# Designing a minibinder for an acyl-CoA thioesterase

The target is an acyl-CoA thioesterase from Alphaproteobacteria.

Target sequence: MQDVAADRQTDRADVTERADLVLPGQANHYGTLFAGQALSLMASAAFTAASRHARHDMVLTGVDTLRLDAPVPVGSLFVTQARLQRRGRSSVTIAVTGICENPRSGHRTQVAQGQFRLVAVDPDGRPQPITDRSSADENP

Starting binder sequence: MTILEFLTRNLKGMTKAEAIRFARSQGFRVSEDPQLPNEITVRKRDGSRPKWVVFFPDGKLFAVVEEN

The two are predicted to dock like this:
Amino acid sequence: MQDVAADRQTDRADVTERADLVLPGQANHYGTLFAGQALSLMASAAFTAASRHARHDMVLTGVDTLRLDAPVPVGSLFVTQARLQRRGRSSVTIAVTGICENPRSGHRTQVAQGQFRLVAVDPDGRPQPITDRSSADENP
Amino acid sequence: MTILEFLTRNLKGMTKAEAIRFARSQGFRVSEDPQLPNEITVRKRDGSRPKWVVFFPDGKLFAVVEEN
Repeated sequence: MQDVAADRQTDRADVTERADLVLPGQANHYGTLFAGQALSLMASAAFTAASRHARHDMVLTGVDTLRLDAPVPVGSLFVTQARLQRRGRSSVTIAVTGICENPRSGHRTQVAQGQFRLVAVDPDGRPQPITDRSSADENP
Repeated sequence: MTILEFLTRNLKGMTKAEAIRFARSQGFRVSEDPQLPNEITVRKRDGSRPKWVVFFPDGKLFAVVEEN
């Protein structure tokens, strides 16, 4: 028997989640969330997840394959879930899922998916290695 | 390769002006909104969905968002 419950708990423990009410100022004439606003919310979630993972100053350097698959109406909750997907020497890739939640019923529909690349930087803005798991931790 | 992947890969490093020229050369329709100077909208010739909104907040490609 597979341990499905443990897999779910592990996924939730590794996920940065935020919910935002979609306001009229964030929406077009049809009352649905602007692509730029969805991008901004998802990027903020990615930055948060990357910063918590690396504990370094991070710069968002790119966004890959971002899709908005359904409109997100004013009055809905736009829920972002961000998780570490890949780690390089100085970089991370954060997968972000966007979810439309009806605040009355609690119904959720995945409506967005994207990958965000961030790079750890020094005070001069140059890439630096992510060192929270480095050999420095091995020499206490 | 999807159109989202194609645009994301091929527009990388381009300015807004370069991206407009490239997308049009590939047969896409491109529109701009003067009130949103850091983005363009890319559409298929027939106007069918999806569309792609491309963002250039610092003068170079930042993101391509596919909107269905």

All structures and outcomes here are computed predictions, not laboratory measurements.

## Mutant 1: V64I

Were the binder to carry V64I, how would it fare against the target relative to the starting design?

Prediction: Likely on par. Binder V64 sits in the fourth strand and only grazes target L66, as does isoleucine. Both are branched, hydrophobic residues suited to a strand, and the extra carbon finds no new partner. The starting design remains the running best.

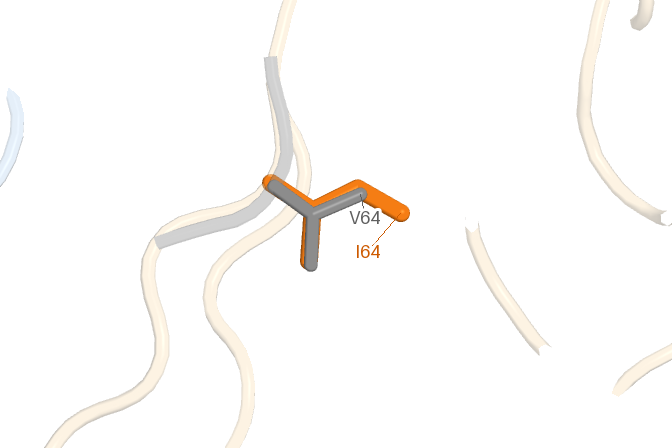
Close-up of V64I, with the old side chain gray and the new one orange; target residues, blue in these close-ups, are too distant to be drawn here. Throughout, dashed lines are the polar contacts of just the one model drawn; the discussion ignores those that don't recur across predictions.

## Mutant 2: E67V

Does E67V give this binder better affinity for the target than the running best has?

Prediction: Yes, better affinity. Binder E67, also in the fourth strand, packs against target L68, whereas valine lightly touches both A35 and L68 of the target. Such faint contacts hardly explain the gain. Valine may help by favoring the strand conformation or by removing a charge beside nonpolar residues. E67V is carried forward.

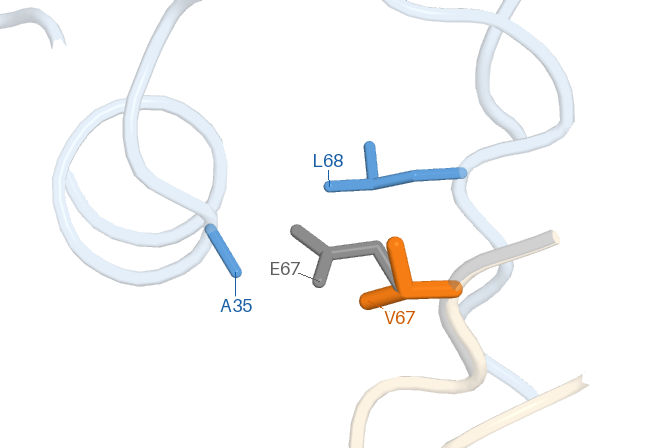
Close-up of E67V with target A35 and L68.

## Mutant 3: L61Y and F62Y

Do L61Y and F62Y together increase binding, decrease it or leave it unchanged?

Prediction: Binding increases. Binder position 61, in a loop, has no lasting contact with the target before or after. At the neighboring strand position, tyrosine keeps phenylalanine's packing against target L39 and L60 but loses V63. Binder V65 also trades contact with target L68 for L39. These shifts offer no clear explanation, and neither substitution can be credited alone. Both join the running best.

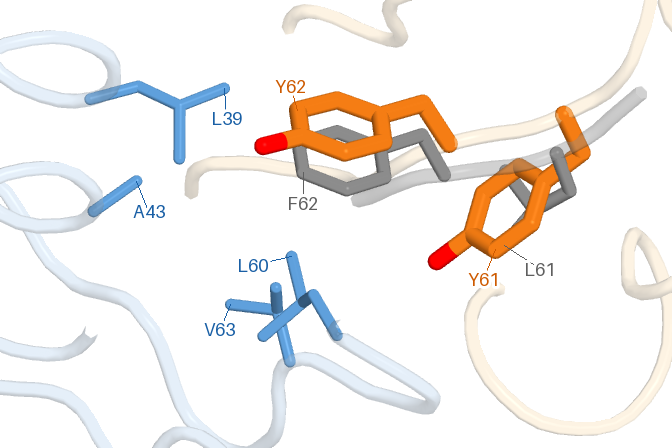
Close-up of L61Y and F62Y with target L39, A43, L60 and V63.

## Mutant 4: E66Y

What does E66Y do to the interaction with the target?

Prediction: Nothing notable; the interaction holds. Binder E66, in the fourth strand, forms backbone hydrogen bonds with target L66 and L68, packs against target R67 and makes a salt bridge with it. Tyrosine loses the salt bridge but keeps the rest, suggesting that the backbone pairing matters more than the charge. Binder N68 also shifts a hydrogen bond to the backbone of target D69. The running best keeps E66.

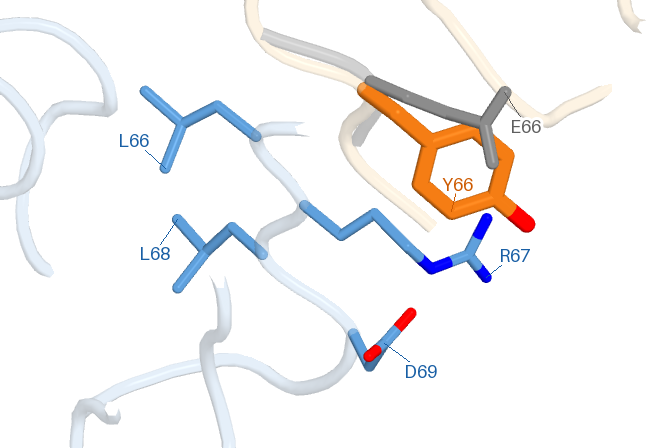
Close-up of E66Y with target L66, R67, L68 and D69.

## Mutant 5: Y62L

For binding to the target, is Y62L an upgrade or a downgrade?

Prediction: Neither; a sideways move. Binder Y62 rests against target L39 and L60, while leucine only brushes target L60 and V63. Binder V65 also loses its packing against target L39. Despite the thinner contact, an aromatic ring appears dispensable at position 62. Y62 stays.

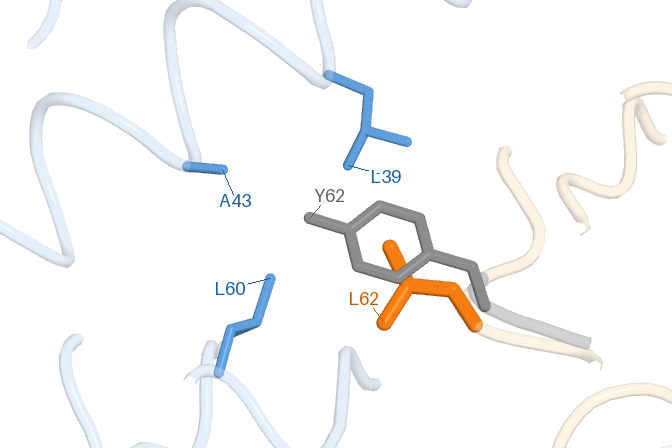
Close-up of Y62L with target L39, A43 and L60.

## Mutant 6: V64N

Were the binder to carry V64N, how would it compare with the running best?

Prediction: Likely worse. Asparagine grazes target L66 just as valine does, so the contacts do not account for the loss. It is polar and less suited to a strand than valine or isoleucine, and may unsettle the part of the binder that pairs with the target. V64 stays.

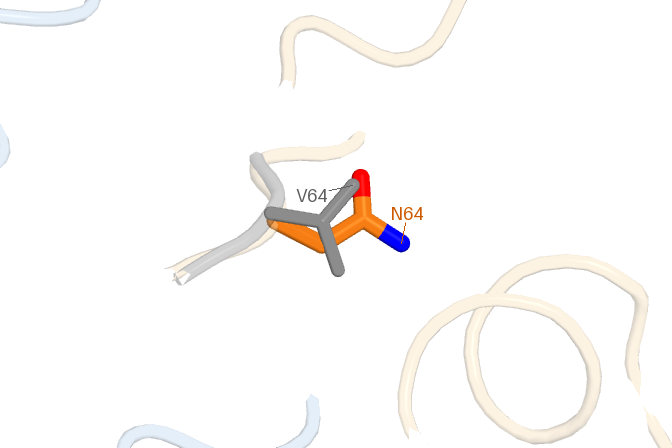
Close-up of V64N, with no target residue near enough to be drawn.

## Mutant 7: E66Q

Does E66Q improve affinity over the running best?

Prediction: No, about equal affinity. Glutamine resembles glutamate in shape but has no charge. It gives up the salt bridge to target R67 while still packing against that residue and keeping the backbone hydrogen bonds to target L66 and L68. As with tyrosine, the charge pair seems expendable. The running best is unchanged.

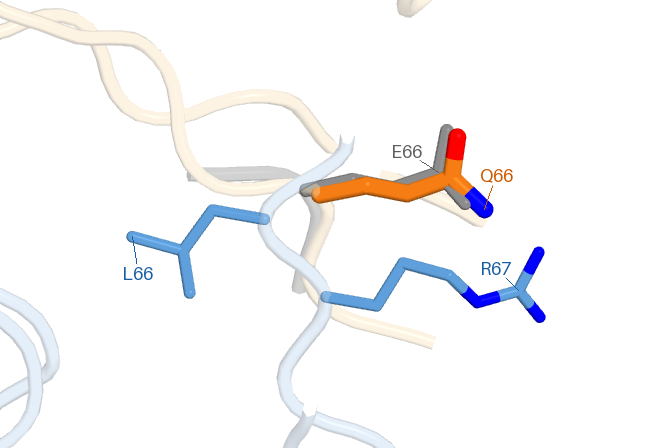
Close-up of E66Q with target L66 and R67.

## Mutant 8: F55M and V67R

Is binding increased, decreased or unchanged by F55M with V67R?

Prediction: Decreased. Binder F55, in the third strand, lies across A35, G36 and L39 of a target helix. Methionine keeps G36 and L39 but loses A35, which binder V65 now contacts. Arginine at binder position 67 packs against target L68 and forms a hydrogen bond with the backbone of target L33. Losing the flat ring, placing a charge beside nonpolar residues, or both could be responsible. Neither substitution is kept.

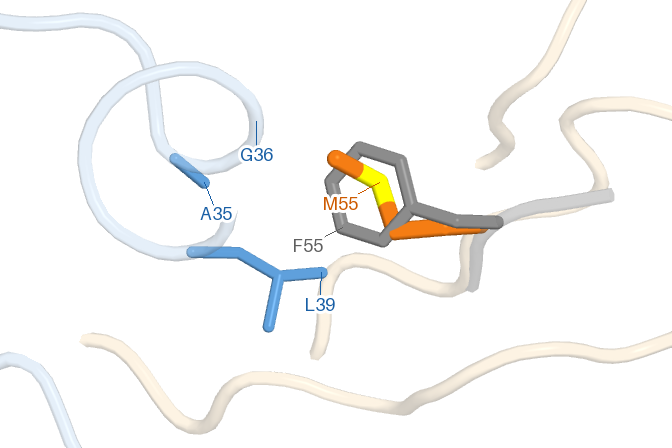
Close-up of F55M with target A35, G36 and L39.

## Mutant 9: V53Y and V64R

What do V53Y and V64R together do to the interaction?

Prediction: They loosen it greatly. Binder position 53, in the third strand, packs against target A35 as either valine or tyrosine. Arginine at binder position 64 adds packing and a hydrogen bond with target T65, plus backbone pairing with target L66. Meanwhile, binder V65 takes up contact with target A35 and binder F55 loses it.

New hydrogen bonds evidently do not guarantee a better outcome. Position 64 may prefer a hydrophobic residue, as V64N suggests, but the two substitutions cannot be separated here. Both are dropped.

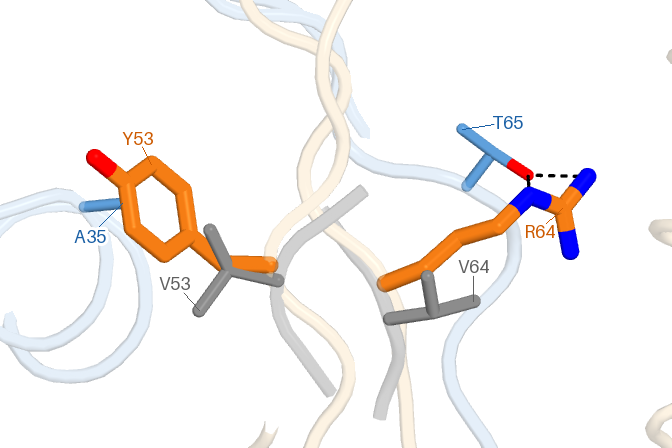
Close-up of V53Y and V64R with target A35 and T65.

## Mutant 10: A63L

Is A63L an upgrade or a downgrade for binding?

Prediction: A large downgrade. Binder A63, in the fourth strand, sets its methyl group against target L39 and V63. With leucine, the model cannot place the binder reliably, so no new contacts can be trusted. The space probably fits alanine but not a bulky, branched side chain. A63 stays.

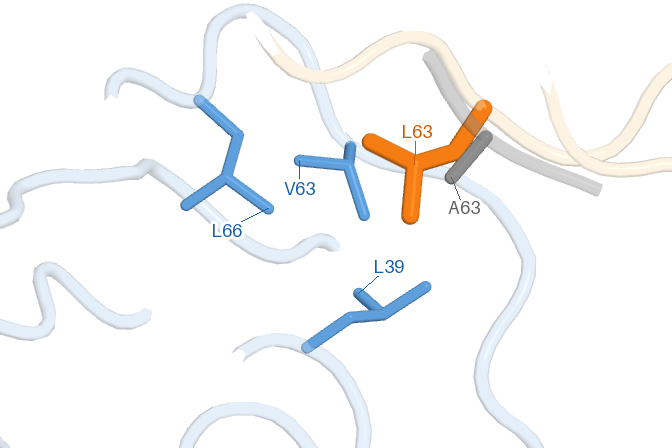
Close-up of A63L with target L39, V63 and L66.

## Mutant 11: A63M

With A63M, how would the binder fare relative to the running best?

Prediction: Likely far worse. Alanine's close fit against target L39 and V63 again gives way to an uncertain binding arrangement. Methionine is unbranched and more flexible than leucine, which suggests that the obstacle is size rather than branching. The running best keeps A63.

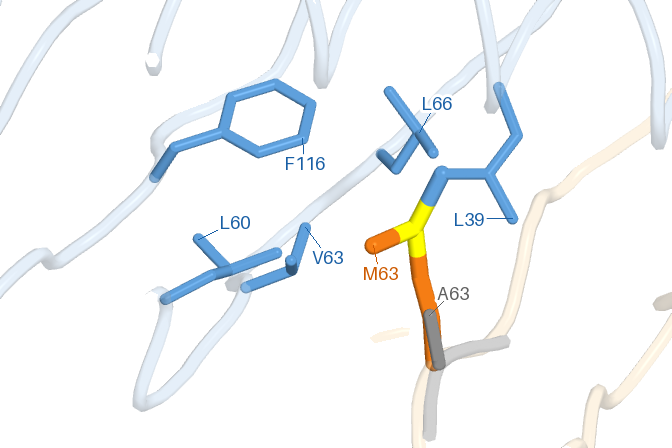
Close-up of A63M with target L39, L60, V63, L66 and F116.

## Mutant 12: A63L and E66D

Does combining A63L with E66D give better affinity than the running best has?

Prediction: No, much poorer affinity. In the running best, binder A63 fits against target L39 and V63, and binder E66 pairs with the target's L66 to L68 segment. The double mutant has no dependable modelled placement. A63L does this alone, so the shorter aspartate offers no rescue and its own effect remains unknown. Neither is kept.

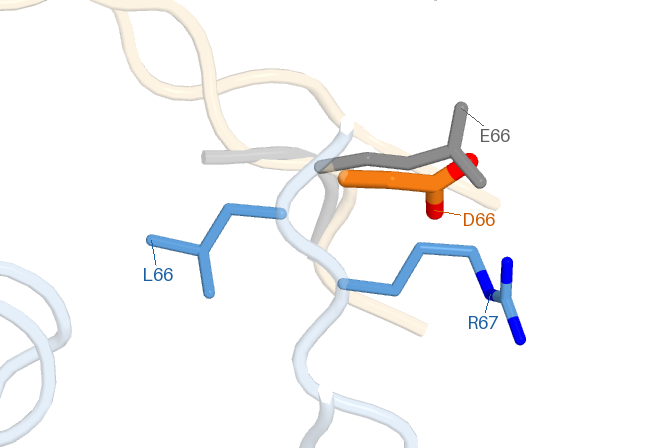
Close-up of E66D with target L66 and R67.

## Mutant 13: V53F

Does V53F increase binding, decrease it or leave it unchanged?

Prediction: Binding is essentially unchanged. Phenylalanine packs against target A35, as valine does, and gains no other partner. Binder position 53 thus seems to have room for a ring. This points toward V64R as the source of the loss in mutant 9, although tyrosine's hydroxyl could also matter. V53 stays.

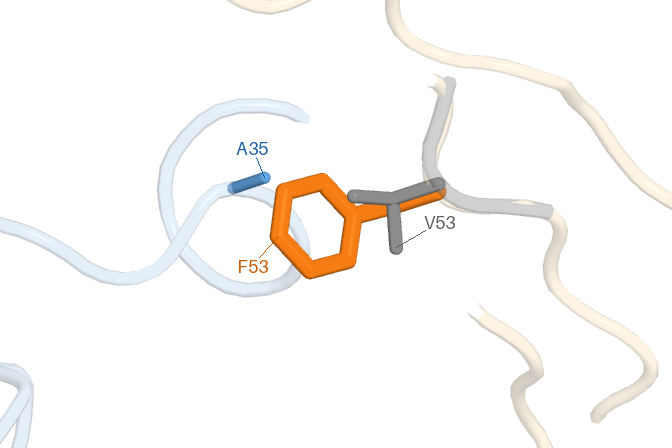
Close-up of V53F with target A35.

## Mutant 14: T15S

What does T15S do to the interaction?

Prediction: Nothing notable. Binder position 15 lies in a loop, and neither residue makes sustained contact with the target. Serine keeps threonine's hydroxyl and loses only a methyl group, so there is little for the interface to respond to. T15 stays.

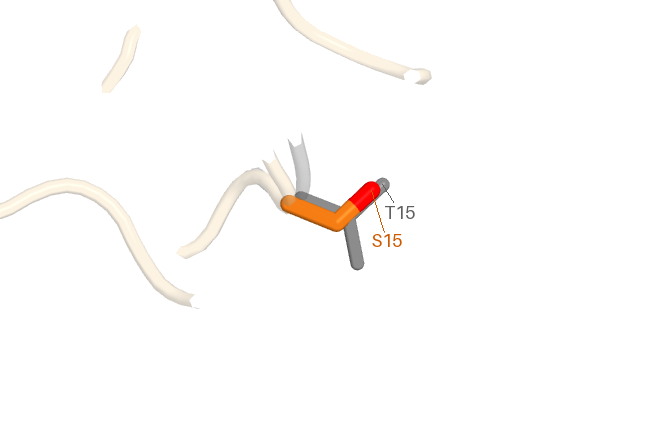
Close-up of T15S, with no target residue near enough to be drawn.

## Mutant 15: V65M

For binding, is V65M an upgrade or a downgrade?

Prediction: An upgrade. Binder V65, in the fourth strand, packs against target L39 and L66. Methionine keeps both and also reaches target A35, R67 and L68. Its long, flexible, nonpolar side chain probably fills space between the target's helix and loop that valine leaves open. The residue that is disruptive at binder position 63 suits this site, just two positions along. V65M is carried forward.

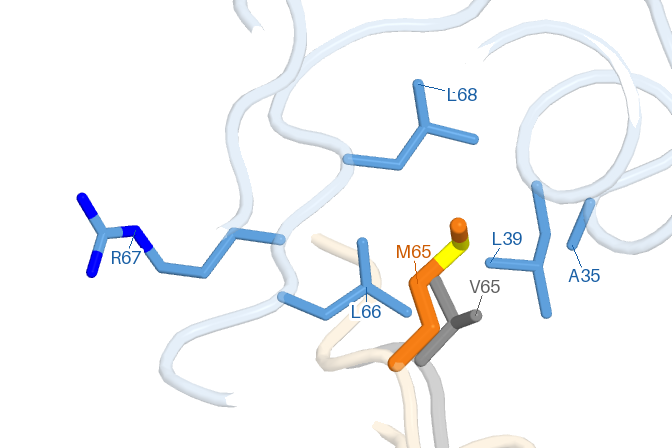
Close-up of V65M with target A35, L39, L66, R67 and L68.

## Mutant 16: F55N

Were the binder to carry F55N, how would it fare relative to the running best?

Prediction: Likely worse. Binder F55 covers target A35, G36 and L39, while asparagine reaches only L39. Binder V53, A63 and M65 pick up packing against target A35, L39 and A38, respectively, without making up the loss. A small polar amide is probably a poor replacement for a broad ring on this nonpolar helix face. F55 stays.

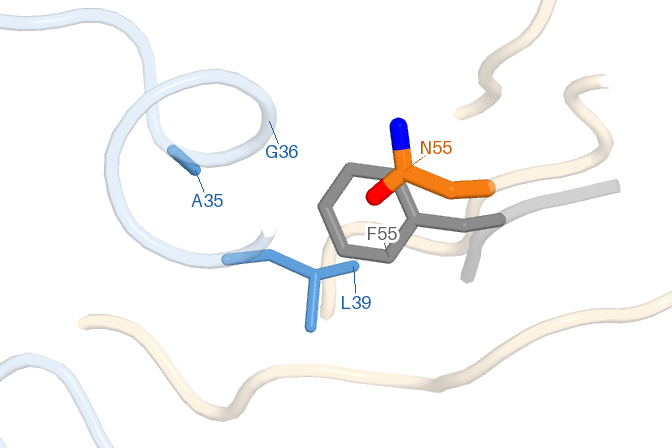
Close-up of F55N with target A35, G36 and L39.

## The overall best design

Mutant 15 is the overall best, carrying L61Y, F62Y, V65M and E67V. Its interface is modelled with confidence, and it is predicted to bind far better than the starting design.

Final binder sequence: MTILEFLTRNLKGMTKAEAIRFARSQGFRVSEDPQLPNEITVRKRDGSRPKWVVFFPDGKYYAVMEVN

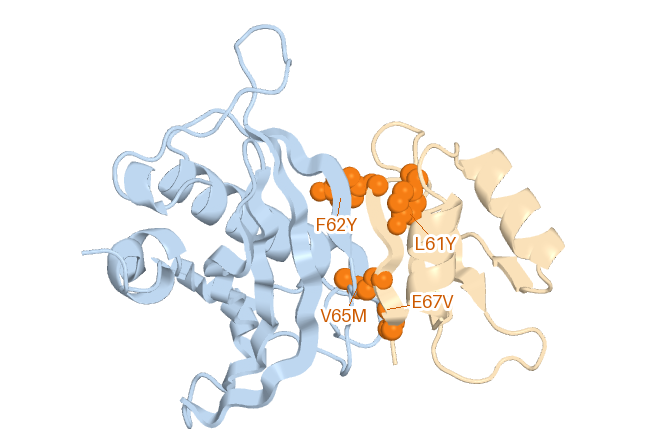
The final complex, with the target pale blue, the binder pale orange and the side chains that differ from the start shown as orange spheres.

## What this target wants from a binder

The predictions favor a strand that pairs with the target's backbone while nonpolar side chains cover the neighboring helix. Binder positions 66 and 68 supply the backbone hydrogen bonds to target L66 and L68, and binder N68 also forms a hydrogen bond with target D69. Glutamate, glutamine and tyrosine serve about equally at binder position 66, so a salt bridge to target R67 appears optional.

For packing, the predictions favor phenylalanine at binder position 55 over target A35, G36 and L39, a small alanine at 63 beside target V63, and methionine at 65 spanning helix and loop. Binder position 62, near target L60, accepts tyrosine or leucine, and position 53 accepts valine or phenylalanine. Valine or isoleucine suits binder position 64, and valine is preferred to glutamate at 67.

Above all, the predictions argue against bulk at binder position 63. They also disfavor asparagine at 55 or 64, and give reason for caution with arginine at 64 or 67, though each arginine appears only alongside another substitution.